# Side-chain swaps in a nanobody against ATP synthase subunit delta

A glutamine in one of the target's helices lay where two loops of the starting nanobody met. The target was ATP synthase subunit delta from Cytophagales, possibly just one domain of it. Every structure and binding outcome here was computed, with nothing measured in the laboratory.

Target sequence: MSELRVASRYAKSLIELAEEKGVLEQVHEDMKLFTSVVSQNRGFQMLLRNPIVKSDKKLAVINGVFKGKVNEMTLAFYNIVARKNRESLLEFIATEFEKQYNLKKGIQRASITSAAPLSAALRQQIGEKLANETGKTIQLEEMIDPSLIGGFVLKVGDKQIDSSVKYSLRKLKNNFKDNSYINKL

Starting nanobody: QVQLVETGGGLVQPGGSLRLSCAASGFTFSHYGAGWARQVPGKGLEWVSYINVLGNPDYQDSVKGRFTISRDNAKSTVYLQMNSLKPEDTAVYYCATSHHDPRRGGRVLSWGQGTQVTVSS

In silico complex, binder last:
Amino acid sequence: MSELRVASRYAKSLIELAEEKGVLEQVHEDMKLFTSVVSQNRGFQMLLRNPIVKSDKKLAVINGVFKGKVNEMTLAFYNIVARKNRESLLEFIATEFEKQYNLKKGIQRASITSAAPLSAALRQQIGEKLANETGKTIQLEEMIDPSLIGGFVLKVGDKQIDSSVKYSLRKLKNNFKDNSYINKL
Amino acid sequence: QVQLVETGGGLVQPGGSLRLSCAASGFTFSHYGAGWARQVPGKGLEWVSYINVLGNPDYQDSVKGRFTISRDNAKSTVYLQMNSLKPEDTAVYYCATSHHDPRRGGRVLSWGQGTQVTVSS
């Protein structure tokens, strides 16, 4: 857990510096790109975690992937972390950056699990209902579970549970269970 | 607003070809992996092909050698070239984008509305 606390401190410092220099939104997009690359390329993830590979080699790969694709502050940040031999933290730093950014901006992440892709209309209705109930901007993602027989399962936020949000979600879920059109999606 | 629009579906005879296109808007397409899933009647939704953020493709076994996924980040578009089509390929085809690999329970940022592909004589 000490590594997560170090990653949280790096994320906080980067957010503060990026905001001070007027590039917070660009750096936020860059950190989302980092997460996408790491989550979709096992070889890159394993390289960052490998203690035998020297940091100058890891940094060369990082530059090869991101140079010209990210803000110069973001690239400089990767270099700073690499010079301290902490490249394995970068994926955790990116995760922490997103969490702290969302908190700062009043963004609530949510996911909905259904048997098939939601229609655009239904997705919009769910998003608007969640926004009204939470008072936050909703970032909605979808998951498919073919084993579901009608309806959907809604998850709001991370492992920490807000009882007011749970109550609103049960009411929202009940409304969609009573709609046979929605259950056939 | 995030939007994905599929085109290129239709009716084709067995052995024929179709090319699906999916145009993305409202987000930075190049920061996401993209792919195609299909809704086959009676089998639920299944992933067909995925191309990750670095451009590396992958395919389900039943379409390897027949289908080719590609992406054009400058046009914010992902393509699926479908050759040697079989009646079993009949489905509604959906385009999707994701930060994470969605094929093993990952989350999808958005789905398209789907395009019908029908393979019959």

Numbering runs sequentially along each chain, without an antibody scheme. That glutamine, Q40, faced the binder's CDR2 and CDR3, while CDR1 met target E29, L33 and S36. CDR3 and the framework also covered a second patch, around target P117 and the E141–I144 strand. Each variant was compared with the parent sequence, the best design up to that point.

## 1. D101H

Binder D101, in CDR3, only grazed target Q40. With histidine there, the design ranked worse. H101 found no stable partner, and neighboring H100 lost hold of target S39, despite new contacts elsewhere. The aspartate may have helped shape the loop.

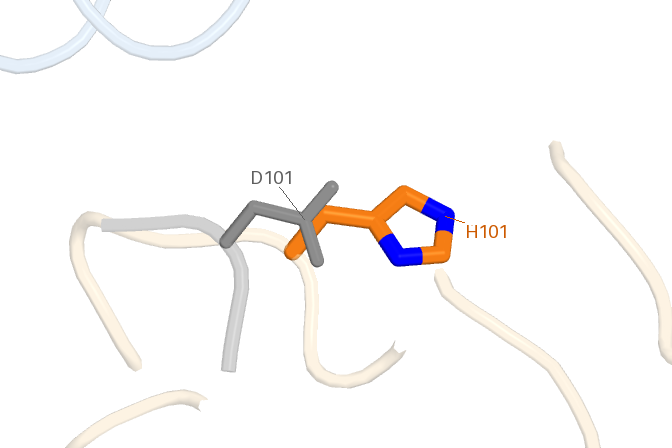
The D101H swap, with the old side chain gray and the new one orange; target residues, blue in close-ups, are too distant to be drawn here. Each close-up shows one of several predicted models, with close polar atoms joined by dashes; the text follows the consensus of the predictions, so the two can differ.

## 2. L109G

CDR3's L109 hydrogen-bonded through its backbone to target R123. Swapping it for glycine brought a large predicted loss, and the complex could not be modelled with confidence. Glycine still has a backbone, so the likelier problem was added flexibility or lost side-chain support for the loop.

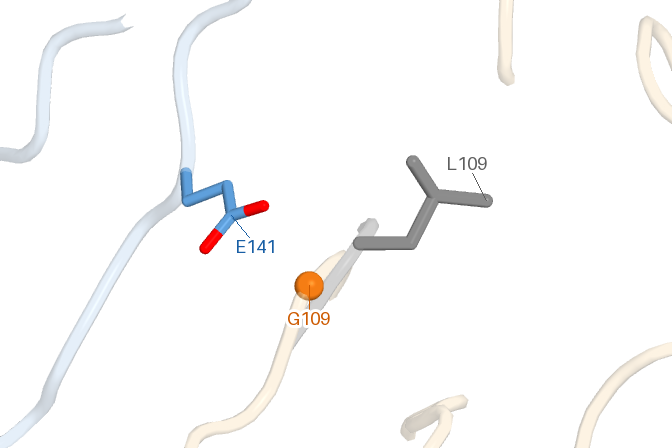
The L109G swap beside target E141.

## 3. G105S

G105, also in CDR3, brushed target M143. The serine variant came out ahead in the prediction and became the parent sequence. S105 touched M143 just as lightly, and binder H100 lost its hydrogen bond to target S39. The contacts did not explain the gain, though replacing glycine may have steadied the loop.

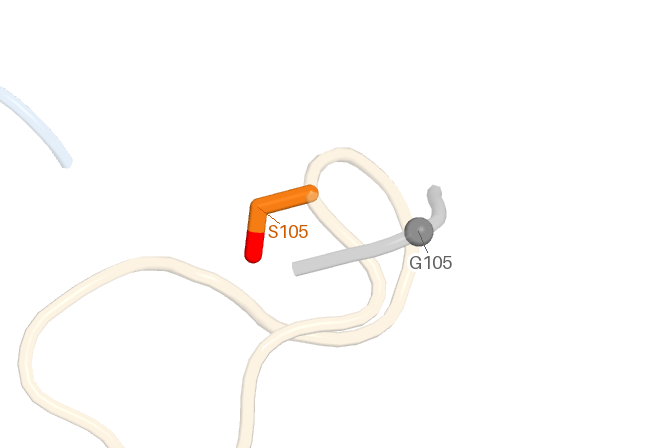
The G105S swap, with no target residue near enough to draw.

## 4. N52V

In CDR2, N52 rested against target Q40 and hydrogen-bonded to its backbone. Valine ranked about level, so asparagine stayed. V52 still leaned on Q40 without the bond, and binder H99 lost some helix contacts. The asparagine's hydrogen bond therefore seemed dispensable.

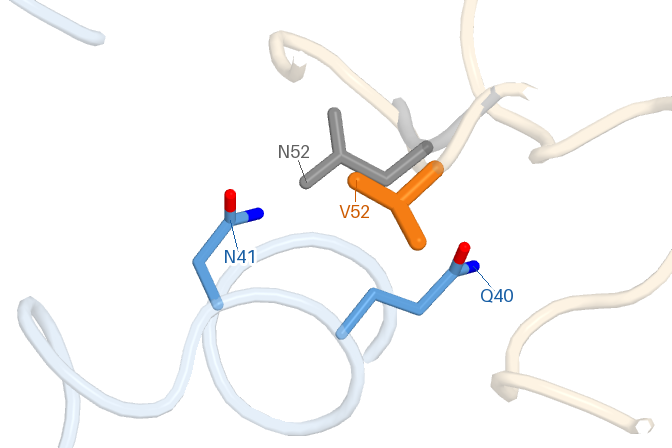
The N52V swap with target Q40 and N41.

## 5. R104H

R104 in CDR3 made only glancing contact with target S39. The histidine variant was predicted to bind worse. H104 had no lasting target contact, binder H31 lost its hydrogen bond to target E29, and binder H99 eased away from target S36. The effect was probably indirect, through how the loops sat.

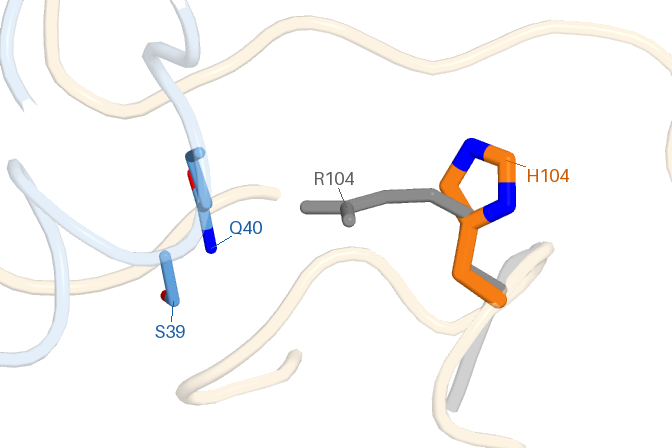
The R104H swap with target S39 and Q40.

## 6. Y50S

CDR2's Y50 both lay against target Q40 and hydrogen-bonded to it. With serine, the design fell far behind in the prediction. S50 no longer held the target, and contacts with target E29, K32 and V37 also went. Serine keeps a hydroxyl but presumably lacked the ring's reach and bulk.

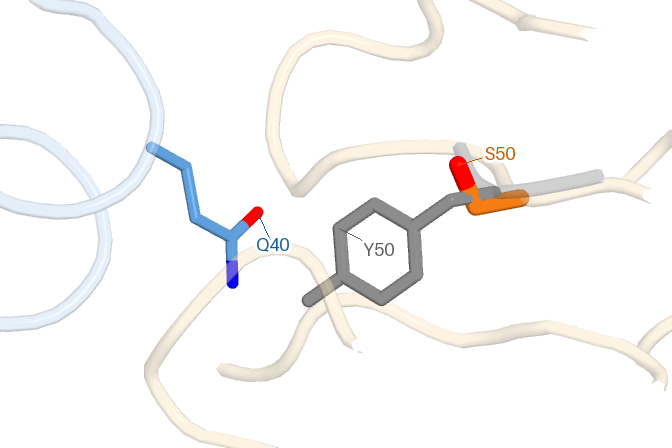
The Y50S swap with target Q40.

## 7. G33Y

Binder G33, in CDR1, sat just within reach of target S36 and Q40. Tyrosine ranked far worse, and no reliable binding arrangement emerged. A large ring probably could not fit so close to the helix.

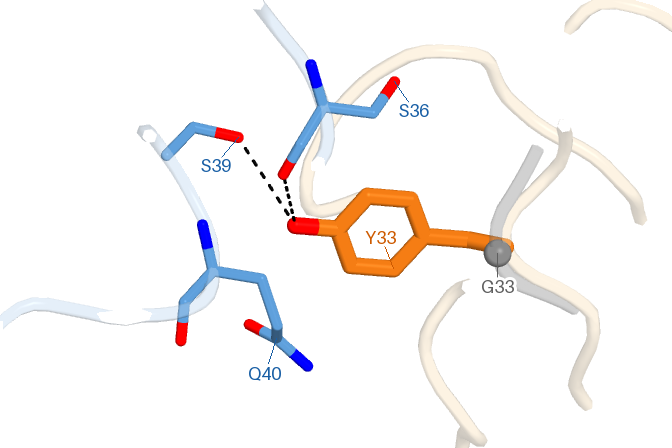
The G33Y swap with target S36, S39 and Q40.

## 8. N52A

Binder N52, still bonded to the backbone of target Q40, was next swapped for alanine. This was a predicted gain and was carried forward. A52 scarcely met Q40, but neighboring V53 now nestled against it, while binder L54 and H99 shed some contacts. A methyl group may have let CDR2 settle differently than asparagine or valine did.

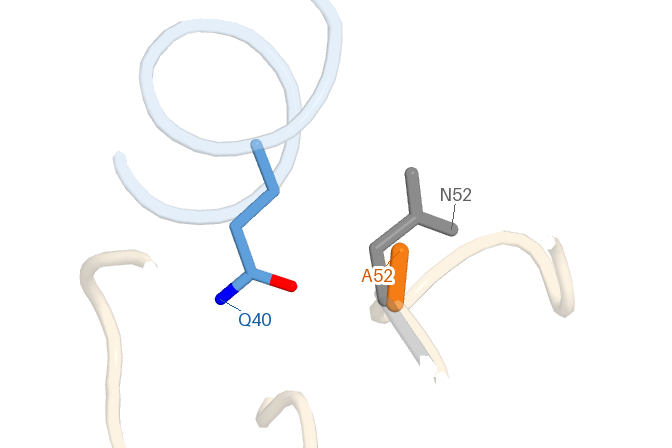
The N52A swap with target Q40.

## 9. L54I

L54 in CDR2 made a hydrophobic contact with target V37. Its isomer isoleucine ranked worse. I54 reached both V37 and V65 on the target, but binder V53 lost its contacts with S36 and V37 and its backbone bond to Q40. Branching next to the backbone may have displaced this neighbor.

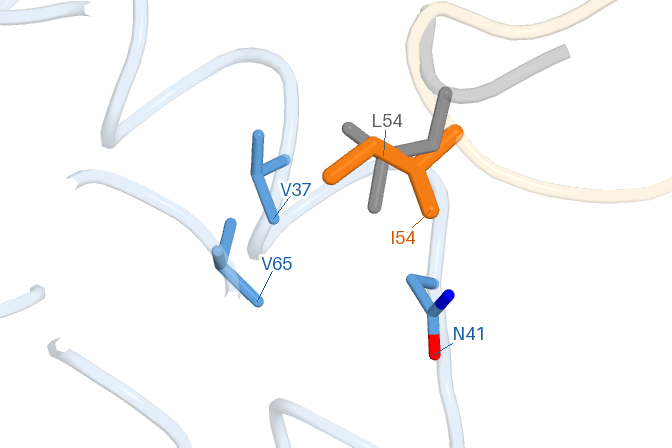
The L54I swap with target V37, N41 and V65.

## 10. L54V

The same leucine, lying against target V37, was shortened to valine. The variant came out behind in the prediction. V54 kept the V37 contact, but binder V53 lost its grip on target Q40. Like isoleucine, valine branches at the beta carbon, which may have unsettled the loop similarly.

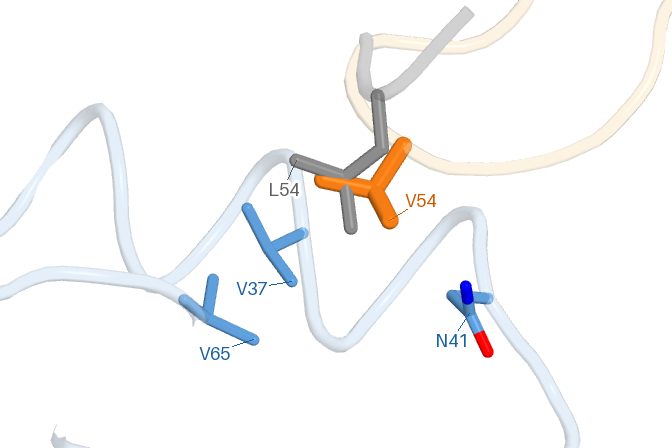
The L54V swap with target V37, N41 and V65.

## 11. A52F

Binder A52, only lightly touching target Q40, gave way to phenylalanine. Predicted binding was essentially unchanged, and alanine stayed. The ring lay against Q40, and binder H100 gained a backbone bond to it, but Y50 lost its Q40 contacts. These changes may have offset each other; small size alone evidently did not decide this position.

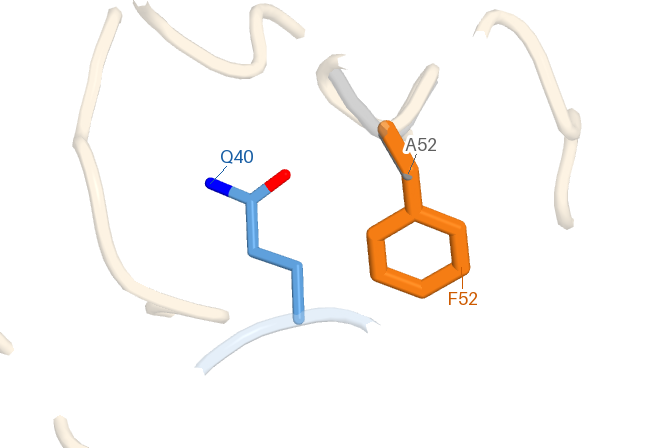
The A52F swap with target Q40.

## 12. S105A

Binder S105 skimmed target M143. Alanine ranked about the same and was not adopted. A105 made no consistent target contact, while binder H99 gained a hydrogen bond to target S36. The earlier gain from serine thus probably did not depend on its hydroxyl.

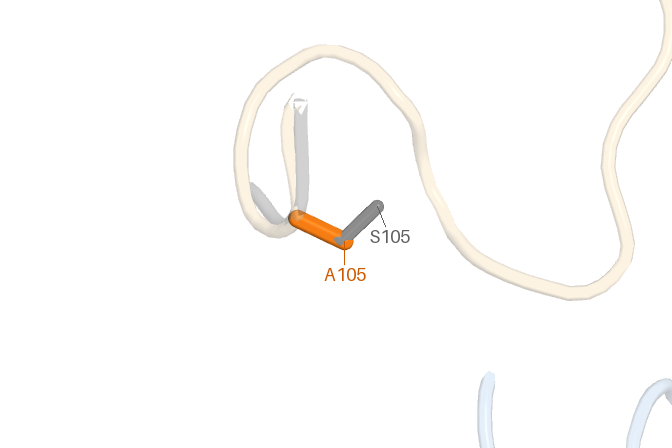
The S105A swap, with no target residue close enough to show.

## 13. L54Q

Glutamine replaced binder L54, the partner of target V37. The result was a predicted loss. Q54 still touched V37 and nothing else shifted, so the contact pattern offered no explanation. A polar amide plausibly suited this greasy spot less well than leucine.

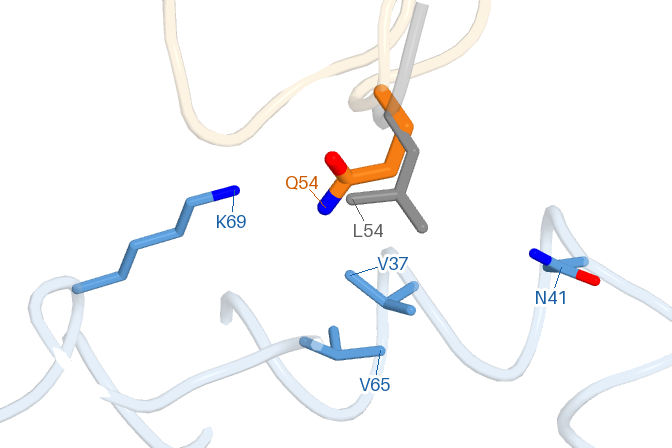
The L54Q swap with target V37, N41, V65 and K69.

## 14. H99L

CDR3's H99 lay along target K32 and hydrogen-bonded through its backbone to target S39 and Q40. The leucine variant was predicted to bind better and became the parent sequence. L99 made the same contacts, leaving the cause uncertain. Leucine may have better matched the hydrocarbon stretch of the lysine side chain.

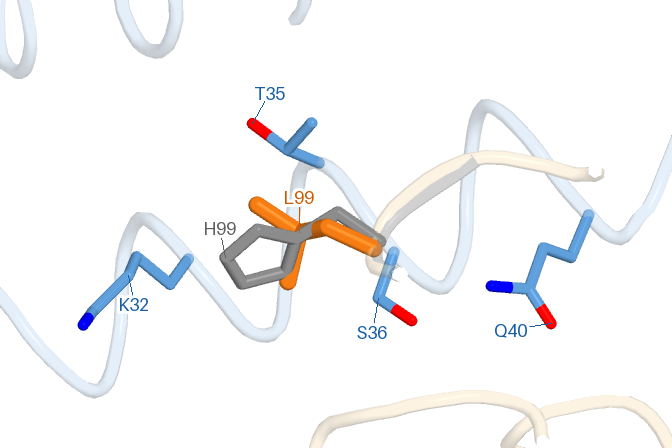
The H99L swap with target K32, T35, S36 and Q40.

## 15. H100Y

Next door, binder H100 rested on target S39. Tyrosine made no real difference to the ranking, so histidine remained. Y100 lay against target T35 instead and formed a backbone bond to Q40, apparently an even trade.

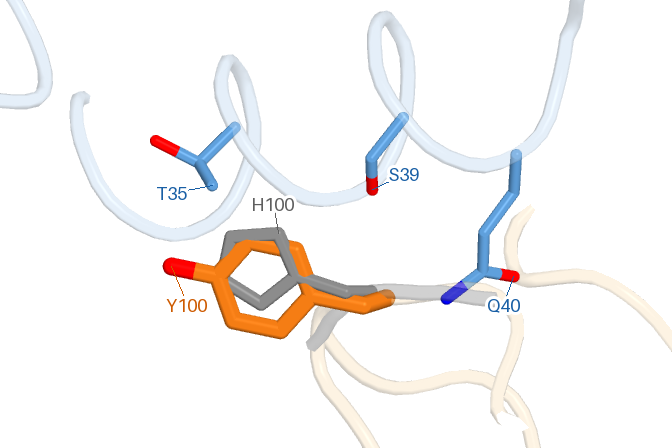
The H100Y swap with target T35, S39 and Q40.

## 16. S110T

S110, late in CDR3, was in faint contact with target R123 and E142. Threonine came out level in the prediction and was not kept. T110 touched both just as lightly, suggesting that the added methyl found little to do.

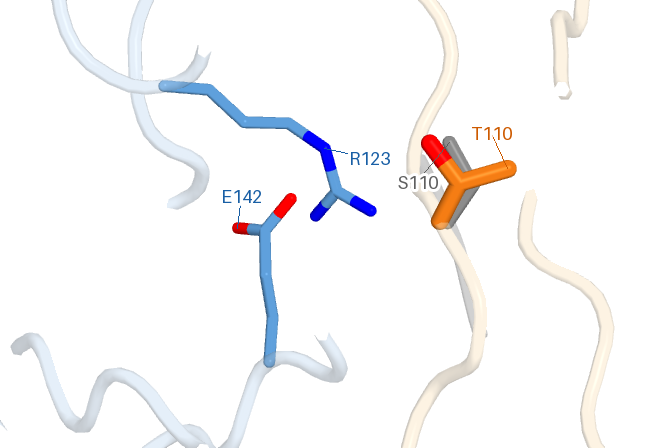
The S110T swap with target R123 and E142.

## 17. V108T

CDR3's V108 formed a backbone-to-backbone hydrogen bond with target E142. The threonine variant ranked worse. That bond survived and binder L54 gained contact with target N41, but binder R107 no longer lay snugly against target E141. Trading a methyl for a hydroxyl may have disturbed the loop's fit along the strand.

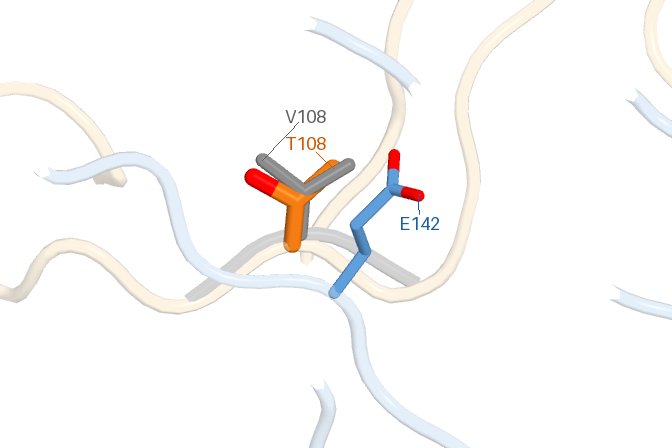
The V108T swap with target E142.

## The final design

The best design came from variant 14 and carried G105S, N52A and H99L. It ranked far better than the start, with a confidently predicted interface.

Final nanobody: QVQLVETGGGLVQPGGSLRLSCAASGFTFSHYGAGWARQVPGKGLEWVSYIAVLGNPDYQDSVKGRFTISRDNAKSTVYLQMNSLKPEDTAVYYCATSLHDPRRSGRVLSWGQGTQVTVSS

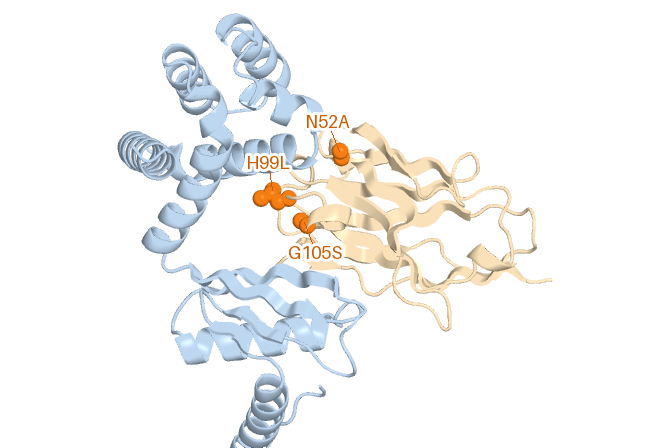
The final complex, with the target pale blue, the binder pale orange and the side chains changed from the start as orange spheres.

## What this target wants

On the helical patch, the predictions favored a binder that surrounds target Q40 with the ring and hydroxyl of Y50 and the backbones of V53, S98 and L99. They preferred leucine at binder position 99, against target K32, and at 54, against target V37 and V65. Alanine or phenylalanine served at binder position 52, and histidine or tyrosine at 100. Binder T28 and H31, never varied, hydrogen-bonded to target E29.

On the second patch, the favored model paired binder R107 with target E141 in a salt bridge, and used the backbones of binder V108 and L109 to hold target E142 and R123. Framework L45, Y94 and W111, also untested, gave target P117 a hydrophobic cover. Serine or alanine suited binder position 105.

The predictions argued most strongly against tyrosine at binder position 33, serine at 50 and glycine at 109. They also disfavored beta-branched or polar replacements for L54, threonine at 108, and histidine at 101 or 104, even though those last two positions scarcely met the target.